The binder covered the edges of several β-strands, the face of an adjoining helix and a largely nonpolar patch on a RES family NAD+ phosphorylase from Gammaproteobacteria.

Target sequence: MAAFTHLGFGSRFANQEFGVYYAGDSLEAAVAETVFHKERELAAAGEASIELTMRAYTGKVALALHDIRGPEFRRYHVPDPDSYGESQAFAAQWRSKGANGFLYRSVRHPGGECIAAFKPKAVTIPVQGPHLKYFWDGDKQRITHWAEIGEAHQL

Starting binder, 69 residues: QIKESKDIKIVLLMQEFRDDDDDDDDEEVDFAPFFSFNAGDEEWREFILAFFKRNGIDEKSFEKFFARI

Predicted complex (target, then binder):
């Protein structure tokens, strides 16, 4: 529970009114999004140094999305989860008009991009990919690096 | 503005939790922050079930995931 101190406030584009599927446009963007989330969770729990096992999944956007990467949409890219109210209201308005979702800038990985899908038909079912390891340093309170785990080889 | 977005590749990540004592105890999975779903959203529930089945993620893990929402 402590790791999810904002459970009652929803996510960037929804305040529990409807479901949203989020993804990055690259492994690096997805890593940055999970690193941000996991660092907050582990820091709140006071965790000693540990490894996290992650697995990547890849899919595709299947329907057109609204592009909100432009500077006029900066207020919907706030970094602080406690300040998502405006982006949530904006998304609810556009979803009610039939929008399939948003293409937006990755806040956690500058130069990267993210999507938010409001409908299952807007995305394909993802396919599993490789495992990763994240290395949490409890003294620095940071995930200091990550590594992709290669294919297992039978002898 | 609407951008044609077909075939744009997207990536998400899942944390797997492991327990050396019993493989059934590592059935817990966490897709935060990628899934923000209401438990009553039947279309997203169906999507996630199909996703878990396609990727061999155990049905117990699906039930646990939705019990937490």
């Amino acid at each position: 529970m402590a790791a999810f101190t904002h459970l009652g406030f929803g996510s960037r584009f929804a305040n529990q009114e409807f479901g949203v599927y989020y993804a990055g446009d690259s492994l690096e963007a997805a890593v940055a999004e999970t690193v941000f989330h996991k660092e907050r969770e582990l820091a709140a729990a006071g965790e000693a140094s540990i490894e996290l096992t992650m697995r990547a999944y890849t899919g595709k956007v299947a329907l057109a999305l609204h592009d909100i990467r432009g500077p006029e949409f900066r207020r919907y890219h706030v970094p602080d989860p406690d300040s998502y109210g405006e982006s949530q209201a904006f998304a609810a308005q556009w979803r009610s008009k039939g929008a399939n979702g948003f293409l937006y800038r990755s806040v956690r990985h500058p130069g990267g991009e993210c999507i938010a899908a409001f409908k299952p038909k807007a995305v394909t079912i993802p396919v599993q990919g490789p495992h990763l390891k994240y290395f949490w340093d409890g003294d620095k309170q940071r995930i200091t690096h990550w590594a992709e785990i290669g294919e297992a080889h039978q002898l | 503005q609407i951008k044609e977005s077909k075939d744009i590749k997207i990536v998400l990540l899942m944390q797997e939790f492991r327990d050396d004592d019993d493989d059934d105890d590592d059935e817990e999975v966490d897709f935060a922050p990628f899934f923000s779903f209401n438990a009553g959203d039947e279309e997203w529930r169906e999507f996630i079930l199909a996703f878990f089945k396609r990727n061999g993620i155990d049905e117990k893990s699906f039930e646990k995931f939705f019990a937490r929402i």

All structures and effects described here came from computation, not experiment.

## Candidate 1

In I2->L/P33->A, the binder's I2 had rested on target H66, and P33 on the target helix at E33, T34 and H37. The variant's predicted affinity fell below that of the starting design. L2 kept its contact, but A33 left the helix, suggesting that the proline ring had supplied useful packing.

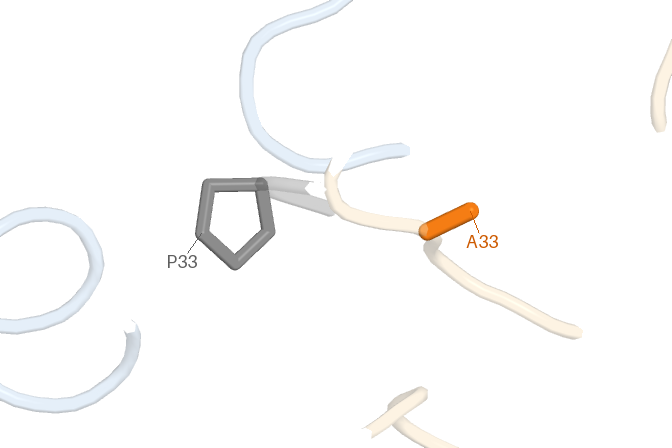
P33->A, with the old binder overlaid on the new pose and no target residue near enough to draw; close-ups show old side chains gray, new ones orange and target residues blue. The close-ups each come from a single predicted structure, whose polar contacts are dashed; the text counts only contacts that most of the models share.

## Candidate 2

E16->Q/F35->Y/F51->L/R54->Y replaced residues that touched target T53 and H131 (E16), Y21 (F35), Y57, I125 and P126 (F51), and I125 (R54). This binder underperformed the working design in the prediction. Q16 and Y35 preserved their contacts, but L51 lost I125 and Y54 lacked arginine's hydrogen bond to the I125 backbone. Either loss could have mattered.

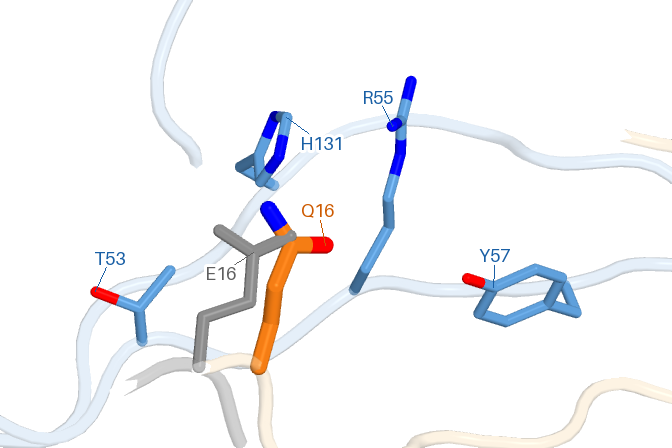
E16->Q beside target T53, R55, Y57 and H131.

## Candidate 3

F47->S/F51->Y altered two helix phenylalanines that together covered target Y21, Y57, P120 and V123 through P126. Modelling indicated severely impaired binding. No reliable pose emerged; plausibly, this nonpolar patch could not accommodate the loss of one ring and a hydroxyl on the other.

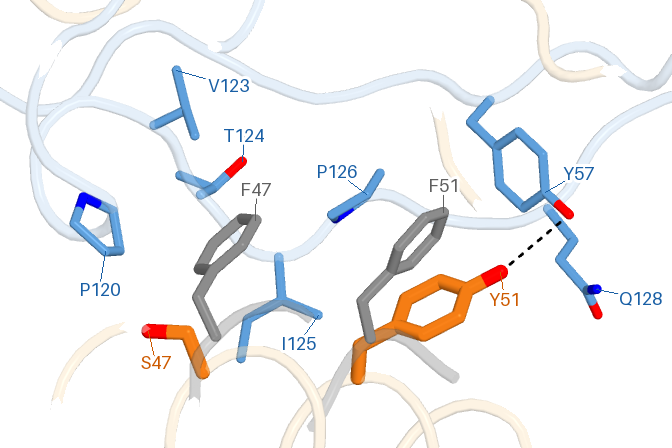
F47->S/F51->Y with target Y57, P120, V123 through P126 and Q128.

## Candidate 4

Before L13->M/Q15->E, L13 lay among target A30, V31, T34, A56 and L132, and Q15 hydrogen-bonded to target K38. With these mutations, computed binding appeared diminished. E15 formed a salt bridge with K38, and M13 exchanged V31 for M54 and R55. The contacts did not clearly explain the decline.

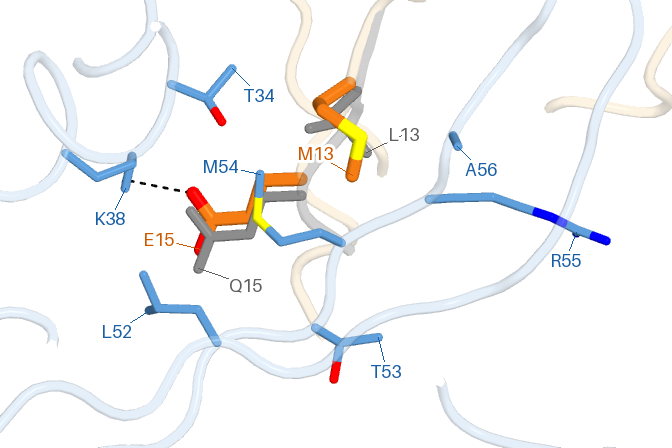
L13->M/Q15->E near target T34, K38 and L52 through A56.

## Candidate 5

E4->L/L13->F/M14->L/F17->E changed the same L13, along with M14, which touched target R55 and Y57, and two residues without steady contacts. Predicted affinity rose, and this became the working design.

The binder's strand slid by two residues. I8 took over much of I10's site around target A23, V61 and I115, and V11 occupied the former site of L13. F13 now met target K38, L52 and M54, L14 met R55, and L4 reached V61, while E17 stayed free. The new register may have seated the nonpolar side chains better, though no single mutation could be credited.

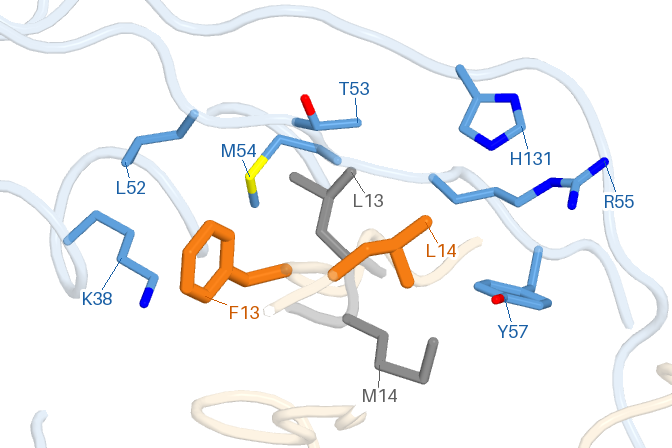
L13->F/M14->L near target K38, L52 through R55, Y57 and H131, with the old binder overlaid on the new pose.

## Candidate 6

In K9->F/A32->N, K9 had paired with the backbone of target G24, packed on S26 and L27, and hydrogen-bonded to T58; A32 had touched target H37. This binder was predicted to outperform the working design and replaced it. F9 retained the backbone pairing and spread across D25, S26, L27 and T58, whereas N32 made no lasting contact. Broader burial under the ring probably outweighed the lost hydrogen bond, although the two mutations were not tested apart.

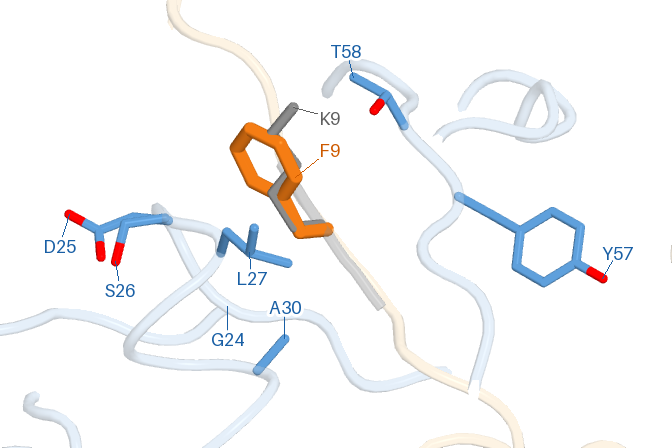
K9->F beside target G24 through L27, A30, Y57 and T58.

## Candidate 7

I2->L/P33->A returned in the new register, where I2 touched target L65 and D67, and P33 still lay on the target helix. The model gave impaired binding. L2 preserved its contacts while A33 lost target E33, again pointing to proline's packing as the likelier loss.

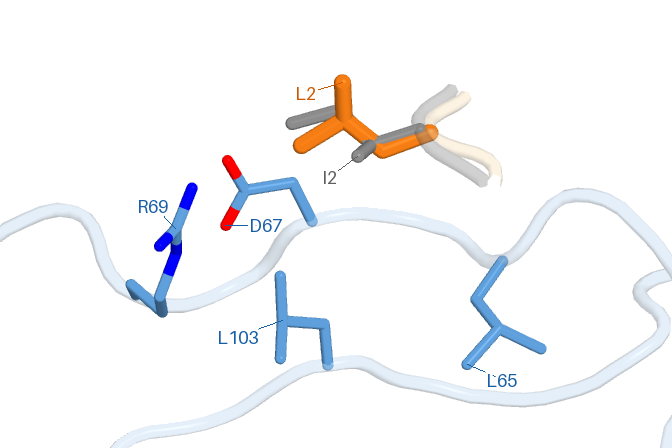
I2->L near target L65, D67, R69 and L103.

## Candidate 8

S5->V/L12->N changed a serine that grazed target K60 and a leucine that paired with the target R55 backbone and covered Y57. Predicted binding appeared greatly diminished. The strand slipped toward its original register, with N12 bonding to the Y22 and Y57 backbones and V5 reaching L65. Asparagine, less suited to strands and to covering an aromatic ring, may have encouraged the slip.

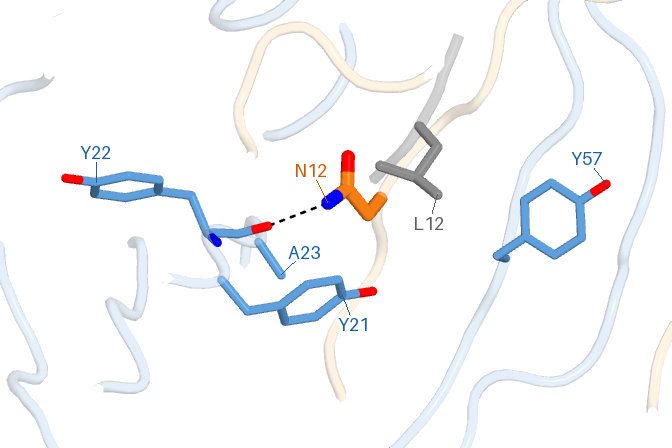
L12->N near target Y21, Y22, A23 and Y57, with the old binder overlaid on the new pose.

## Candidate 9

S5->V/S36->G combined the same valine with a change at S36, which hydrogen-bonded to target S11 and packed on V20 and Y22. Predicted affinity sank below that of the working design. V5 remained peripheral, and G36 kept only its backbone bond to V20, so the missing serine side chain was the likelier cause.

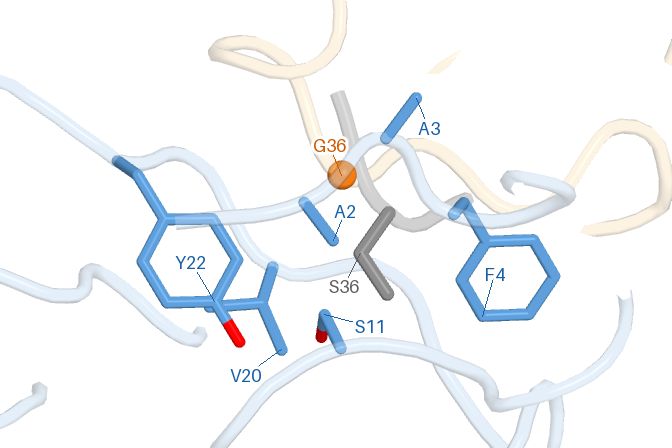
S36->G near target S11, V20 and Y22.

## Candidate 10

I2->L/I10->S/L12->N/D25->E revisited I2 and L12, and changed both I10, which lay on target Y21, A23 and Y57, and the noncontacting D25. The binder underperformed the working design in the model. The pose shifted: S10 hardly engaged, N12 bonded to target G24 and T58, and L2 found a patch including F73, F90 and W94. These contacts apparently could not replace the strand's nonpolar packing.

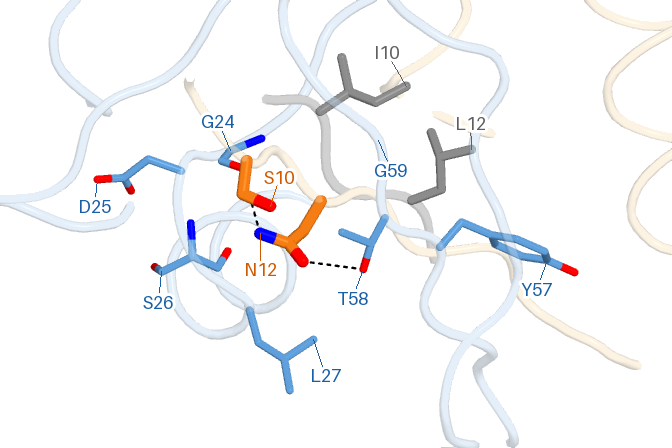
I10->S/L12->N near target G24 through L27 and Y57 through G59, with the old binder overlaid on the new pose.

## Candidate 11

I10->S/S36->G removed side chains from either side of the target's Y21–Y22 segment. Computed binding was severely impaired. S10 hydrogen-bonded to Y21 but no longer packed on A23 or Y57, and G36 lost even its bond to V20. The decline exceeded that of candidate 9, which shared G36, suggesting that isoleucine's bulk mattered.

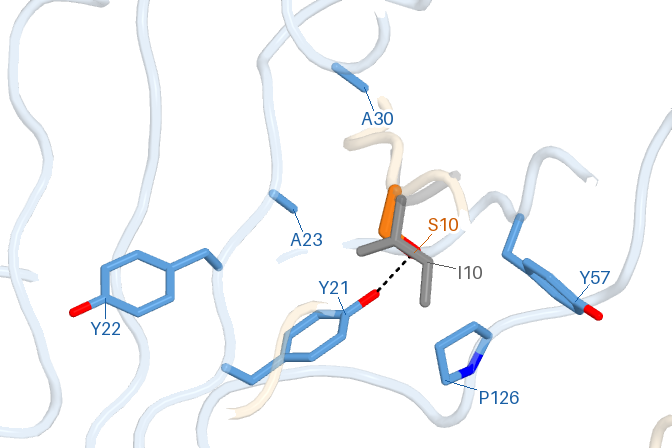
I10->S among target Y21, Y22, A23, A30, Y57 and P126.

## Candidate 12

K3->E/V11->A/F34->E/S36->A altered S36 along with K3, on target A62 and L63; V11, among target A30, T34, M54, A56 and L132; and F34, between target Y22 and the helix. Modelled binding appeared much weaker. None of the replacements held a firm contact. Shrinking V11 and placing a charge at F34 probably left both sites unfilled.

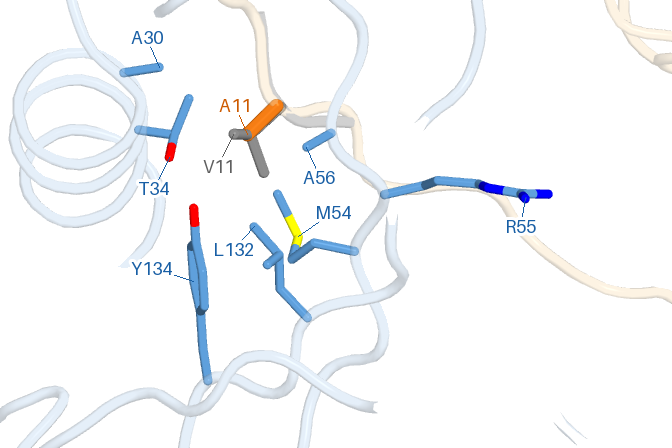
V11->A among target A30, T34, M54, R55, A56, L132 and Y134.

## Candidate 13

K6->R/L12->W/D30->Y/F34->T changed L12 and F34, plus two residues forming salt bridges: K6 with target D25 and E113, and D30 with target K38. Predicted affinity dropped. R6 and W12 kept the main interactions, but Y30 lost its bridge, and T34 lost target Y22, A23 and A30. Threonine was presumably too short to span that site.

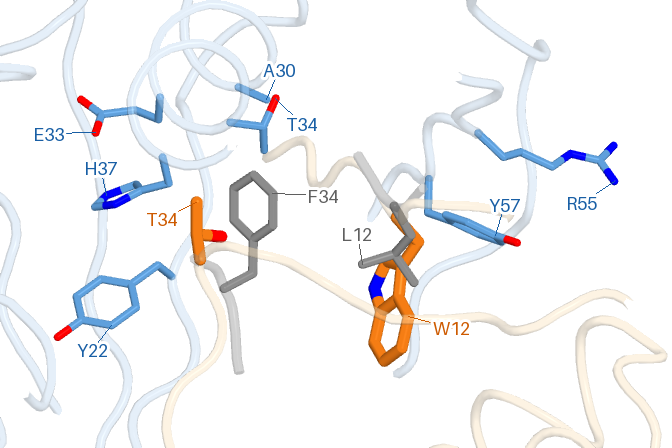
L12->W/F34->T with target Y22, A30, E33, T34, H37, R55 and Y57.

## Candidate 14

E27->Q/F31->Q/F51->L/N55->K changed two noncontacting residues, F51 on the nonpolar patch, and N55, which hydrogen-bonded to the target backbone at P126 and Q128. This binder was predicted to fall far short of the working design. Q31 touched target H6, L51 again lost I125, and K55 retained only Y57. Losing the amide's backbone bonds probably compounded the thinner packing.

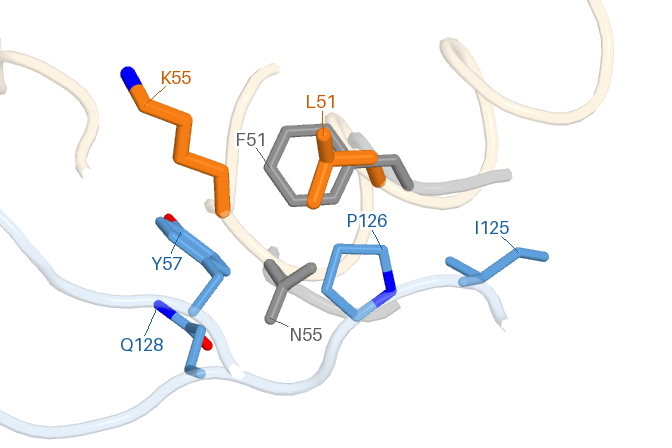
F51->L/N55->K near target Y57, I125, P126 and Q128, with the old binder overlaid on the new pose.

## Candidate 15

I10->W/W44->M/R54->Y/N55->L altered I10, R54 and N55 together with W44, which bonded to the target G19 backbone and covered Y21 and A117 through P120. The model indicated strongly impaired binding. W10 gained contacts, but M44 touched only G19, and all three helix positions lost their hydrogen bonds to the target backbone, a likely source of the decline.

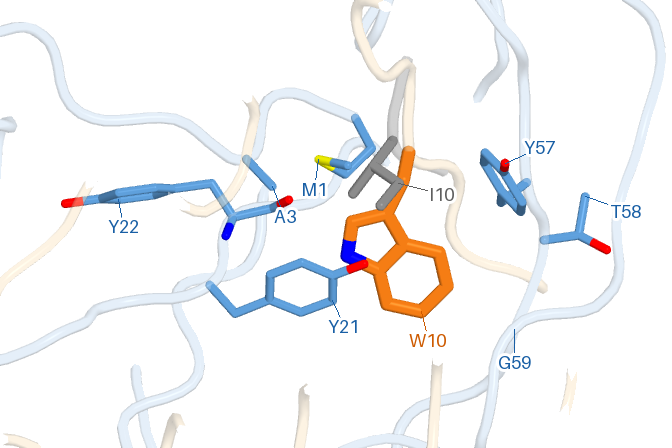
I10->W near target Y21, Y22, Y57, T58 and G59.

## Candidate 16

S5->V/I8->G changed the peripheral serine and I8, which sat among target A23, G59, K60, V61 and I115. Predicted binding appeared sharply reduced. The strand moved, V5 reached target L65, and I10 returned to its original site. Glycine could not fill that hollow, which probably destabilized the newer register.

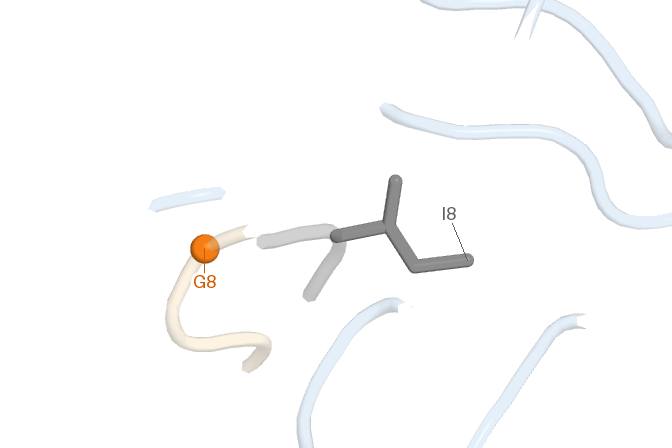
S5->V/I8->G, showing position 8 with the old binder overlaid on the new pose and no target residue near enough to draw.

## What the surface asked for

Candidate 6 was the best design overall, with a confidently modelled interface and better predicted binding than the start. It carried E4->L/K9->F/L13->F/M14->L/F17->E/A32->N.

Final sequence: QIKLSKDIFIVLFLQEERDDDDDDDDEEVDFNPFFSFNAGDEEWREFILAFFKRNGIDEKSFEKFFARI

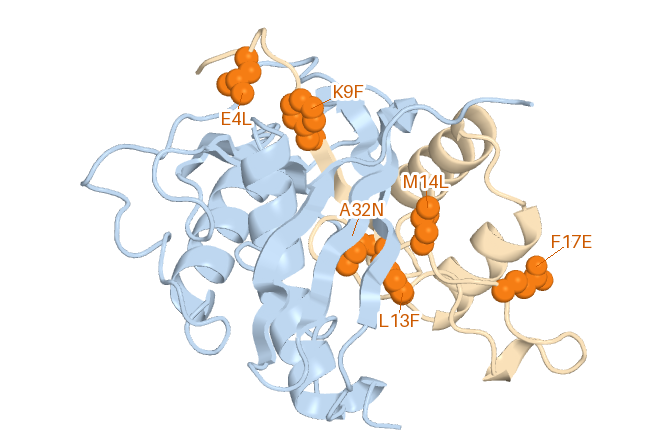
The final complex, with the target pale blue, the binder pale orange and side chains that differ from the start as orange spheres.

The predictions favored a binder strand paired with the target backbone at G24 and along R55 to G59, bearing nonpolar side chains: branched ones at I8, I10, V11 and L12, and rings at F9 and F13. In the binder's loop, they favored P33 against the target helix, an aromatic F34 reaching target Y22, and the hydroxyl of S36 beside target S11. On the binder's helix, large aromatics at W44, F47 and F51 covered the nonpolar patch, while R54 and N55 hydrogen-bonded to the target backbone at its rim.

Most of these preferences were inferred from combined mutations. Taken together, the predictions argued against making buried side chains smaller or polar, giving up hydrogen bonds to the target backbone, and disturbing the strand's final register.